The starting design was a nanobody modelled against the stage 0 sporulation protein A homolog of a Clostridiaceae bacterium, where it lay across a target strand and the neighbouring helices.

Target: MRYVVVDDEPKIRQGLAAFLTNRKDCEEVASFGTASAAYEYLSNQPVDVLLTDIRMPGLSGLELIERLRTNYPDLDIIIISGYGEFGYAQKALELGVRQYLTKPTDLIKLTRVLDDLASEHMESPLPEDLMIRNVISFMEHNLDRDIRLSHLADIGFVTPNYLCRRFKELTNSSPMEYLTRLRLEKAKNLLQDPSYSVEVIAQKAGYNSRRSFSRAFNREYGLSPQDFRNKNNQE

Starting nanobody: QVQLVESGGALVQPGGSLRLSCAASGFTIEFNAMRWYRQAPGKEREWVAGMAVLLGITSYEDSVKGRFTISRDDARNTVYLQMNSLKPEDTAVYYCNVYRGRDYWGQGTQVTVSS

Folding the sequences together gives this model.
Amino acid sequence: MRYVVVDDEPKIRQGLAAFLTNRKDCEEVASFGTASAAYEYLSNQPVDVLLTDIRMPGLSGLELIERLRTNYPDLDIIIISGYGEFGYAQKALELGVRQYLTKPTDLIKLTRVLDDLASEHMESPLPEDLMIRNVISFMEHNLDRDIRLSHLADIGFVTPNYLCRRFKELTNSSPMEYLTRLRLEKAKNLLQDPSYSVEVIAQKAGYNSRRSFSRAFNREYGLSPQDFRNKNNQE
Amino acid sequence: QVQLVESGGALVQPGGSLRLSCAASGFTIEFNAMRWYRQAPGKEREWVAGMAVLLGITSYEDSVKGRFTISRDDARNTVYLQMNSLKPEDTAVYYCNVYRGRDYWGQGTQVTVSS
Repeated sequence: MRYVVVDDEPKIRQGLAAFLTNRKDCEEVASFGTASAAYEYLSNQPVDVLLTDIRMPGLSGLELIERLRTNYPDLDIIIISGYGEFGYAQKALELGVRQYLTKPTDLIKLTRVLDDLASEHMESPLPEDLMIRNVISFMEHNLDRDIRLSHLADIGFVTPNYLCRRFKELTNSSPMEYLTRLRLEKAKNLLQDPSYSVEVIAQKAGYNSRRSFSRAFNREYGLSPQDFRNKNNQE
Repeated sequence: QVQLVESGGALVQPGGSLRLSCAASGFTIEFNAMRWYRQAPGKEREWVAGMAVLLGITSYEDSVKGRFTISRDDARNTVYLQMNSLKPEDTAVYYCNVYRGRDYWGQGTQVTVSS
């Protein structure tokens, strides 16, 4: 997940950013001391979760949320407010924040909120086994890289044989079969955007050649990547 | 799959009381902010009350403050709206809502306040 933190107090901002960076679901963390800087970033970058203070110099956290809700109705927002700021809760609840937390931030409670949010961002049920979830998360964030079974076993702190057995028990697939499906799903989604050439899509899906990509795609979906794109454009 | 199911709507006389329930499934209300909205005939849906459940932080629309109380039962994954001193202008379909990347709505429950 991609996080943004907004807080005008540097120690709080840095502490939250470090906490988020250490999360296993963390793809990126950006932090800002002002709502205006955060708004500009959010207007130009995809973000999954905003953690924001309410009282800040200039534009308030509530004014930030109001502007974002107009243009980004799907953004998940967690408010972290100081003691005695509960008077702002009405507007925050009306605007549809995910949760309202207080300072000093209880990191156990924040972890539970973020874990609940992270489970929602998955399209399919993930196995409850934490080791398998961590291996899948690594795959999802590194699809364009060379991934070997030994690397995945290292992420899980297990042997390759144990990984394969456990992965098949929980997902009904080998780790490498699962990775192939993830890569081809990414490629399928990218094919809907005509600005990407098939060669670029192959690279973004972790294939070292268009030829190997086309063979794998055809095996999985029954037609070439170009034919898939043409069929979707006509439909 | 996120689902919200409201219940408890009824016909009641002015000055009466009702308790609405919102049973949630597919997520845990404890880590979410739960909201009540209402929609009277020919009007837009309006916010009524909300709770940031984890810390129990509540807020109310001005016309219901002091009359309506939002509460929760974490074990049943359910949010309640206790409505006291009901007025004819409280007549509406009441909706439960949660925001989890998008808005999720229940089917609504009809509250009618008339003599």

Nothing was measured in a lab: all structures and outcomes were computed. Residues are numbered sequentially along each chain, not by an antibody scheme.

In CDR1, the backbones of E30, N32 and A33 hydrogen-bonded to the target strand at R98 and Q99, while F31 rested on the helix carrying target R112 and D116. R35 reached the backbone of target L93 and E94. CDR2 covered target Y100, L101 and K109 with nonpolar side chains. In CDR3, Y99 lay against target R69 and P73, and R100 formed salt bridges with target D116 and E120. Each variant was made from the best design so far, called the parent, and compared with it.

With R35W in CDR1, the nanobody was predicted to bind more loosely. The arginine had hydrogen-bonded to the backbone of target L93 and E94 and leaned on G96. A rigid indole probably could not reproduce the bonds of a flexible side chain with several donors, although the variant gave no reliable pose in which to check this. The parent was kept.

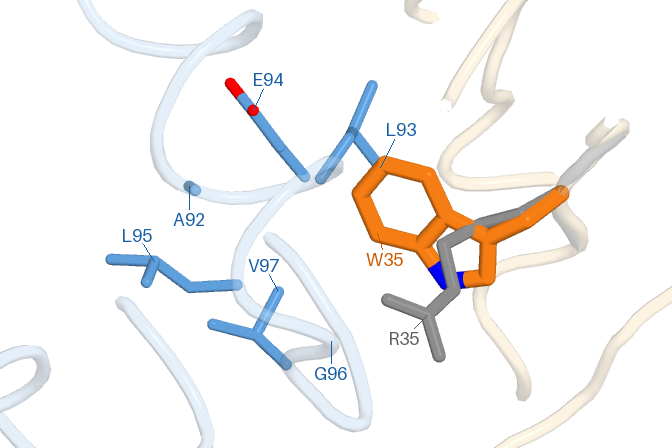
R35W beside target L93, E94 and G96, with the old side chain in gray, the new one in orange and target residues in blue. Only one of the repeated predictions is pictured each time, with dashes for its possible hydrogen bonds; the text goes by what most predictions agree on, which may be fewer bonds.

For the variant combining A52I in CDR2 with Y99R in CDR3, predicted binding stayed about the same. Isoleucine kept the alanine's contact with target Y100 and also reached L93. R99 retained the tyrosine's hold on target P73 and G96, but gave up its other hydrogen bonds and put a positive charge near target R69. A gain in packing may have offset that repulsion, though contacts also shifted elsewhere. Neither change was carried forward.

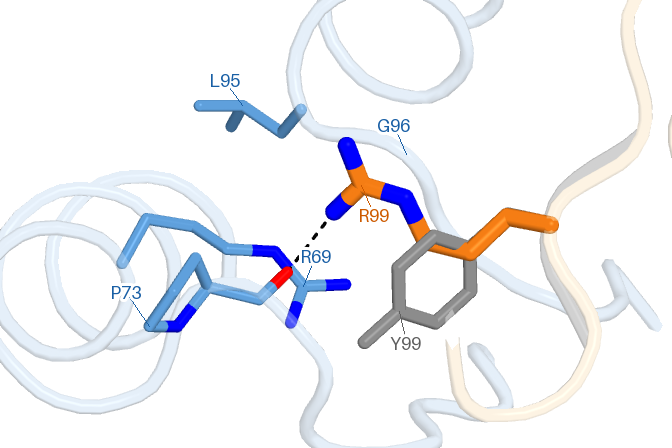
Y99R among target R69, P73 and G96.

When F31Y in CDR1 was paired with L54S in CDR2, the modelled interaction suffered. F31 had rested on target R112, V113 and D116, and L54 on target Q99 and K109. Even charged residues offer nonpolar surface along their carbon stems, so adding a hydroxyl to one binder residue and shortening the other may have spoiled the fit. The variant could not be placed with confidence, and the loss could not be assigned to either change.

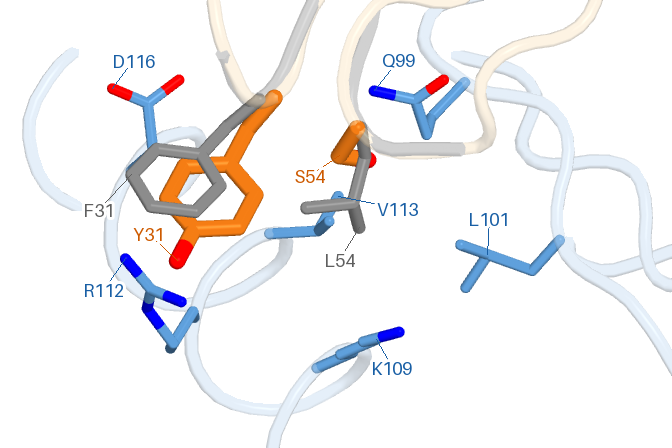
F31Y and L54S near target Q99, K109, R112 and D116.

After A33E in CDR1 and G50L in CDR2, computed binding was worse than the parent's. A33 had paired its backbone with that of target R98, and G50 had only grazed target L93. No dependable pose emerged, but a charge beside the paired backbones, or a leucine where there had been no side chain, may have been hard to accommodate. The starting design remained the parent.

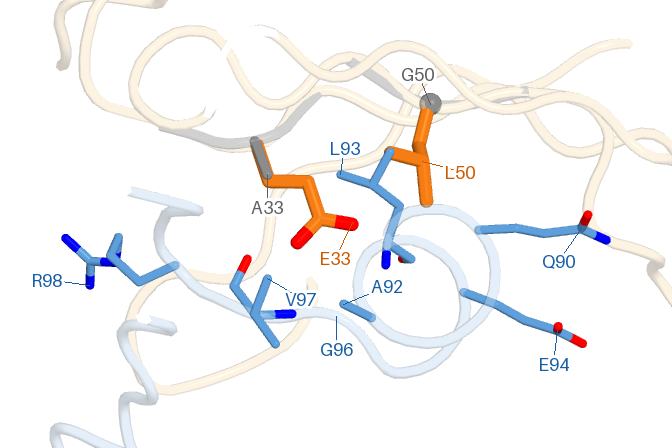
A33E and G50L facing target L93, V97 and R98.

Carrying A33V in CDR1 and G101R in CDR3, the nanobody was predicted to bind far more tightly. Valine preserved the backbone bond to target R98 and added packing against L93, V97 and Q99, a largely nonpolar patch. R101 kept the glycine's backbone bond to target D76, while its long side chain lay along target E120 and L126 and hydrogen-bonded to the backbone of S124. Both changes added contacts without giving up their old ones, so neither could take sole credit. This variant became the parent.

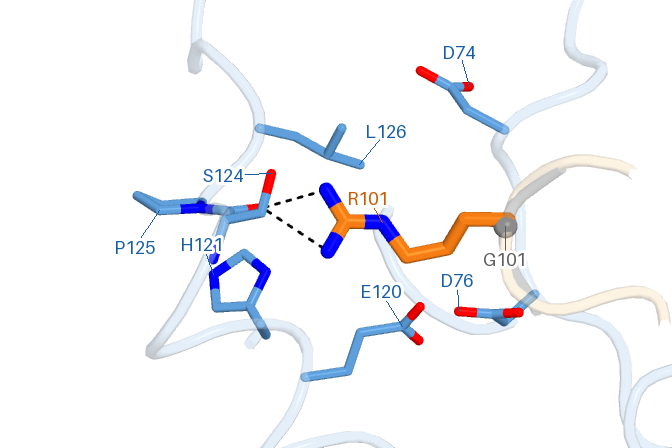
G101R with target D76, E120, S124 and L126.

For the variant with R100Y and R101K, both in CDR3, expected binding deteriorated sharply, and no trustworthy pose was found. Tyrosine could not replace the salt bridges from R100 to target D116 and E120. Lysine kept the charge at binder position 101 but lacked the flat guanidinium group of the arginine that had reached target S124. The lost salt bridges were a plausible cause, though either change could have contributed.

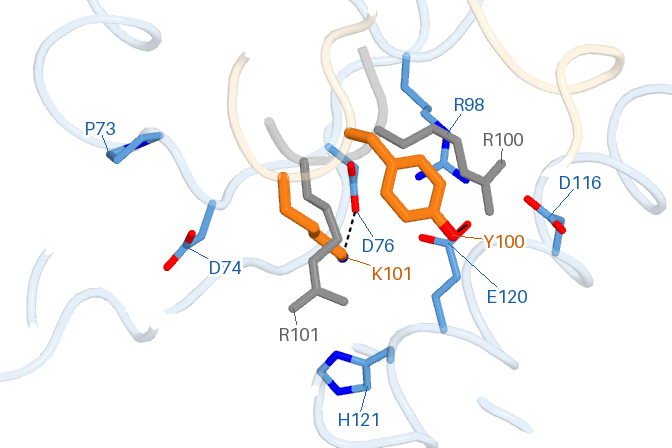
R100Y and R101K near target D76, R98, D116 and E120.

With R35Y in CDR1 and Y99E in CDR3, the predicted interaction suffered heavily. In this parent, R35 bonded to the backbone of target E94, while Y99 lay on target R69 and G96 and bonded to the backbone of P73. A glutamate might seem a natural partner for target R69, but there was no convincing pose to support that pairing. Losing the ring, the arginine's hydrogen bond or both could have explained the drop.

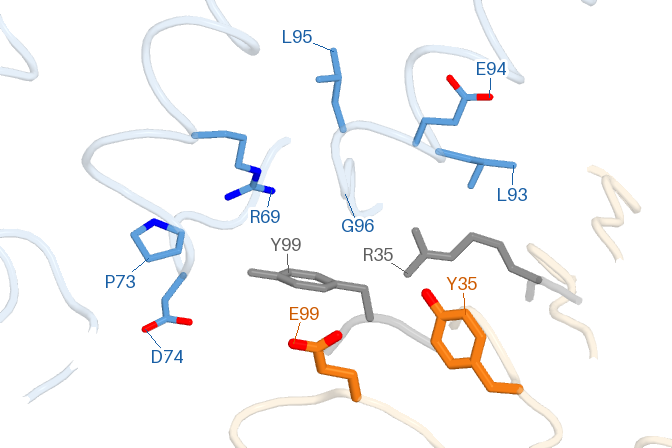
R35Y and Y99E beside target R69, P73, E94 and G96.

After R35M alone, modelled binding was far worse than the parent's, and the nanobody's placement became uncertain. Methionine is long and flexible like arginine, but its neutral side chain cannot donate a hydrogen bond to the backbone of target E94. Together with the tryptophan and tyrosine results, this suggested that binder position 35 depended on arginine's charged, hydrogen-bonding tip.

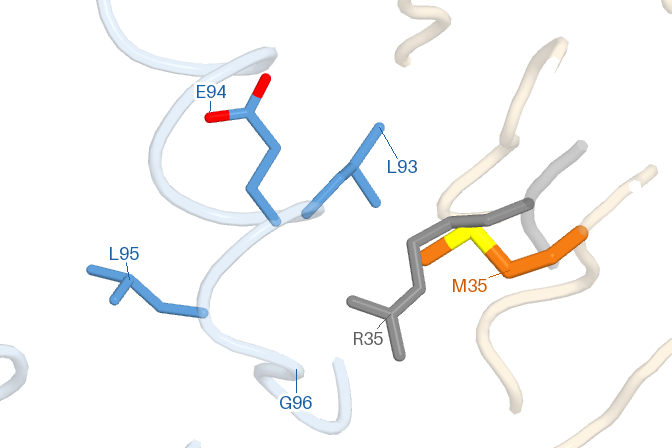
R35M next to target L93, E94 and G96.

The F31Q change in CDR1 gave a nanobody predicted to bind more loosely. Glutamine still touched target R112 and D116, as phenylalanine had, and its backbone gained a hydrogen bond to target Q99. The contacts alone therefore did not explain the loss. A broad aromatic ring may simply have covered this helix better than a narrow polar side chain.

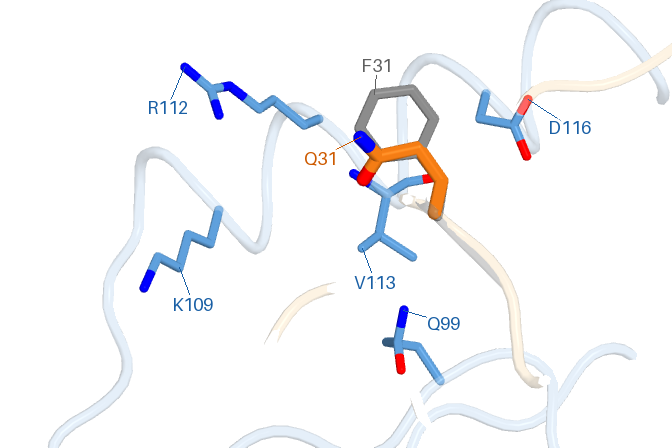
F31Q against target Q99, R112 and D116.

For the variant with A52L in CDR2 and R100T in CDR3, computed binding fell steeply. A52 had only brushed target L93, Q99 and Y100, and the variant's pose was too uncertain to show where leucine would go. Threonine was short and neutral, unable to form salt bridges with target D116 and E120. Since a variant with the similarly sized isoleucine at 52 had been tolerated, R100T was the likelier cause.

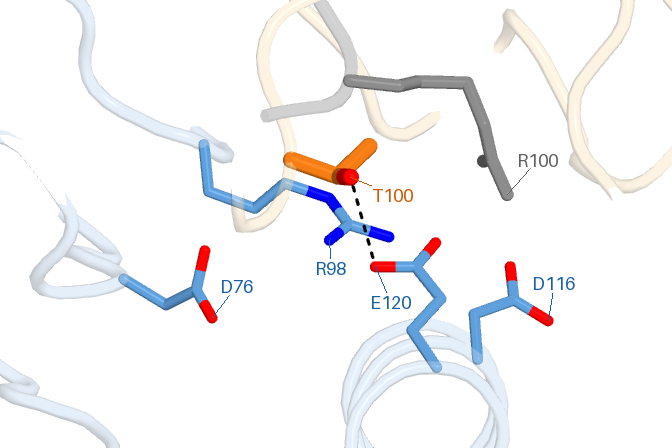
R100T near target R98, D116 and E120.

When F31W in CDR1 accompanied R100Y in CDR3, the modelled interaction suffered greatly, leaving no reliable pose. Tryptophan brought a larger ring to the spot where F31 met target R112 and D116, and tyrosine again removed the positive charge facing target D116 and E120. Crowding, lost charge pairing or both may have loosened the hold on this helix.

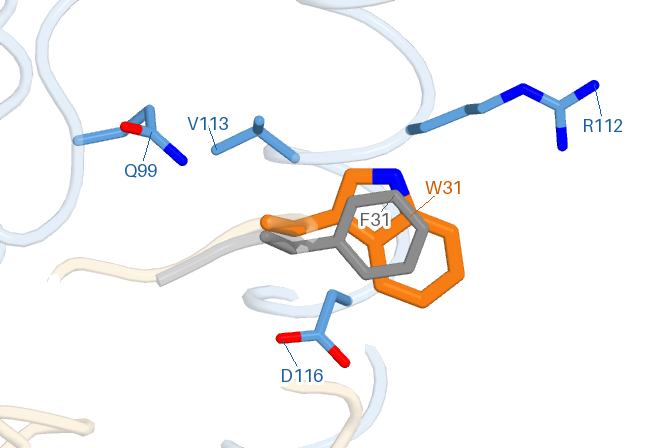
F31W beside target R112, V113 and D116.

After S59D in CDR2 and R100E in CDR3, predicted binding was far below the parent's. S59 had rested on target Q90, and aspartate introduced a charge there. Glutamate reversed the charge facing target D116 and E120, probably turning attraction into repulsion, and any attraction to nearby target R98 did not rescue the variant. Its own contacts could not be established, and the design with V33 and R101 remained the parent.

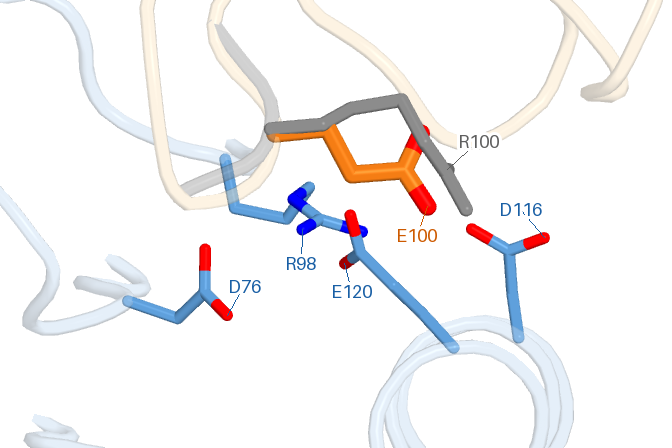
R100E among target D76, R98, D116 and E120.

With S59A alone in CDR2, the nanobody was predicted to bind more tightly. Alanine sat on target Q90 just as serine had, and elsewhere binder R101 gained packing against target S124. The serine had made no hydrogen bond to the target in this parent, so removing its hydroxyl may have spared the cost of burying an unpaired polar group. The change was carried forward.

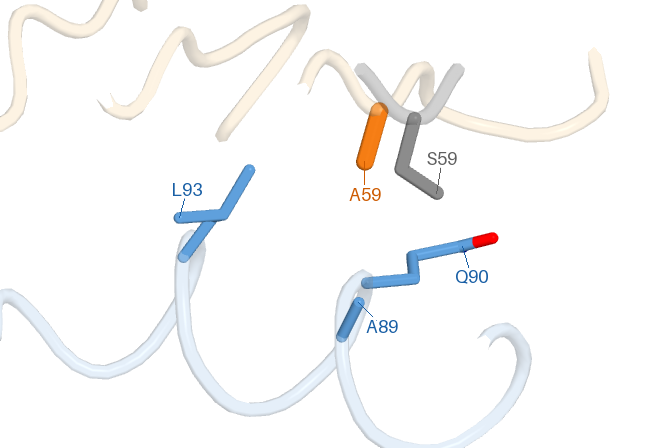
S59A against target A89, Q90 and L93.

For the variant with V33A in CDR1 and A52F in CDR2, predicted binding improved greatly. Where A52 had touched only target Y100, the phenyl ring lay between target A89, A92 and L93 on the helix and V97, R98, Q99 and Y100 along the strand and adjoining loop. Binder position 33, back to alanine, lost its packing on target L93, V97 and Q99 but kept its backbone bond to R98. Nearby, binder R35 shifted its hydrogen bond from the backbone of target E94 to that of L93.

The ring thus took over the patch that valine had covered and extended beyond it. The smaller residue at 33 may have made room, although the two changes were not tested separately. This variant became the parent.

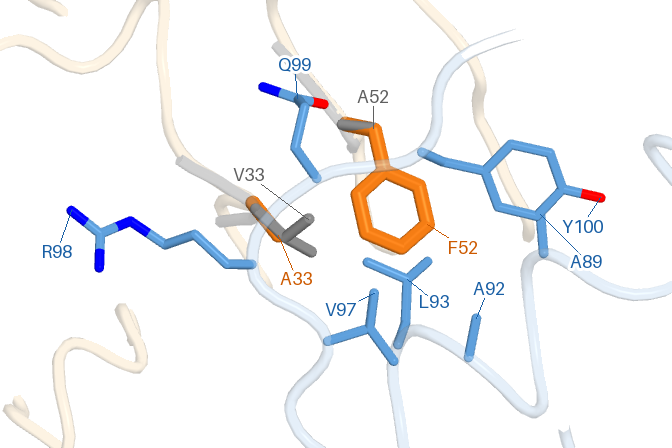
V33A and A52F with target A89, L93, V97 and Y100.

With L54W in CDR2, the computed interaction suffered badly. Leucine had lain against target Q99 and K109. Tryptophan kept K109 and reached target R112 but left Q99, and the neighbouring binder residue L55 lost its own contact with K109. The bulky ring probably disturbed how the loop sat on the target, and the parent was kept.

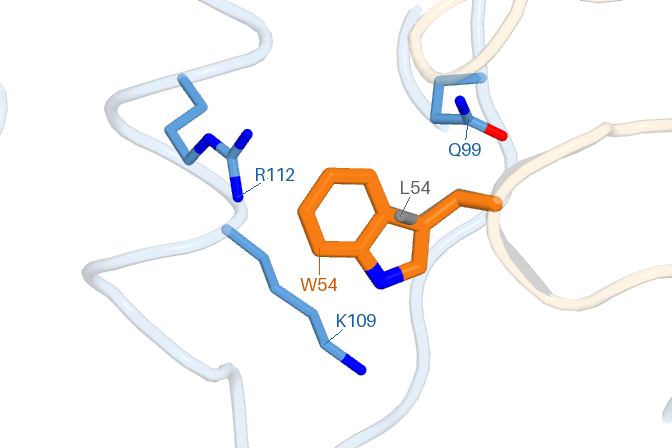
L54W near target Q99, K109 and R112.

The best design overall carried A52F, S59A and G101R, with position 33 back at its original alanine. Its interface was modelled with confidence, and it was predicted to bind far better than the start.

Final nanobody: QVQLVESGGALVQPGGSLRLSCAASGFTIEFNAMRWYRQAPGKEREWVAGMFVLLGITAYEDSVKGRFTISRDDARNTVYLQMNSLKPEDTAVYYCNVYRRRDYWGQGTQVTVSS

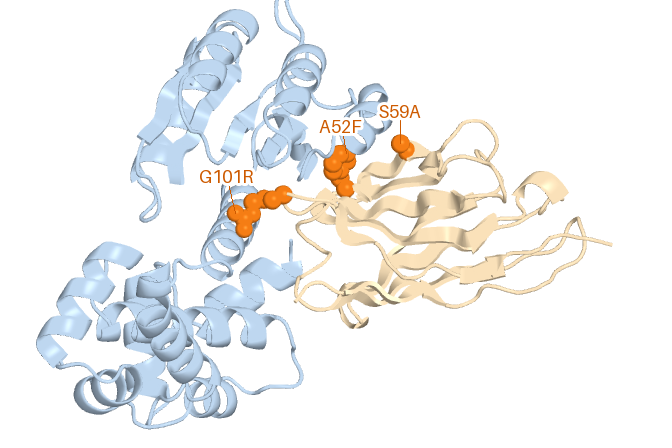
The whole final complex, with the target in pale blue, the binder in pale orange and the side chains that differ from the start as orange spheres.

The predictions favored a binder that paired its backbone at position 33 with target R98 and filled the nonpolar patch around target L93, V97 and Y100, best with phenylalanine at 52 beside alanine at 33. Around that centre they favored phenylalanine at 31 on the target's R112 helix, leucine at 54 against target Q99 and K109, and a small nonpolar residue at 59 against target Q90.

They also favored arginine at 35 to bond with the target backbone and arginine at 100 to pair with target D116 and E120, although R100 was never changed alone. The case was less direct for binder Y99, on target R69 and G96, and for R101, which arrived with another change and ended up against target D74 and H121. The changes to avoid were those found in variants with weaker predicted binding: replacing R35 or R100, putting a polar or larger side chain at 31 or 54, adding bulk at 50, and placing acidic residues at 33, 59, 99 or 100.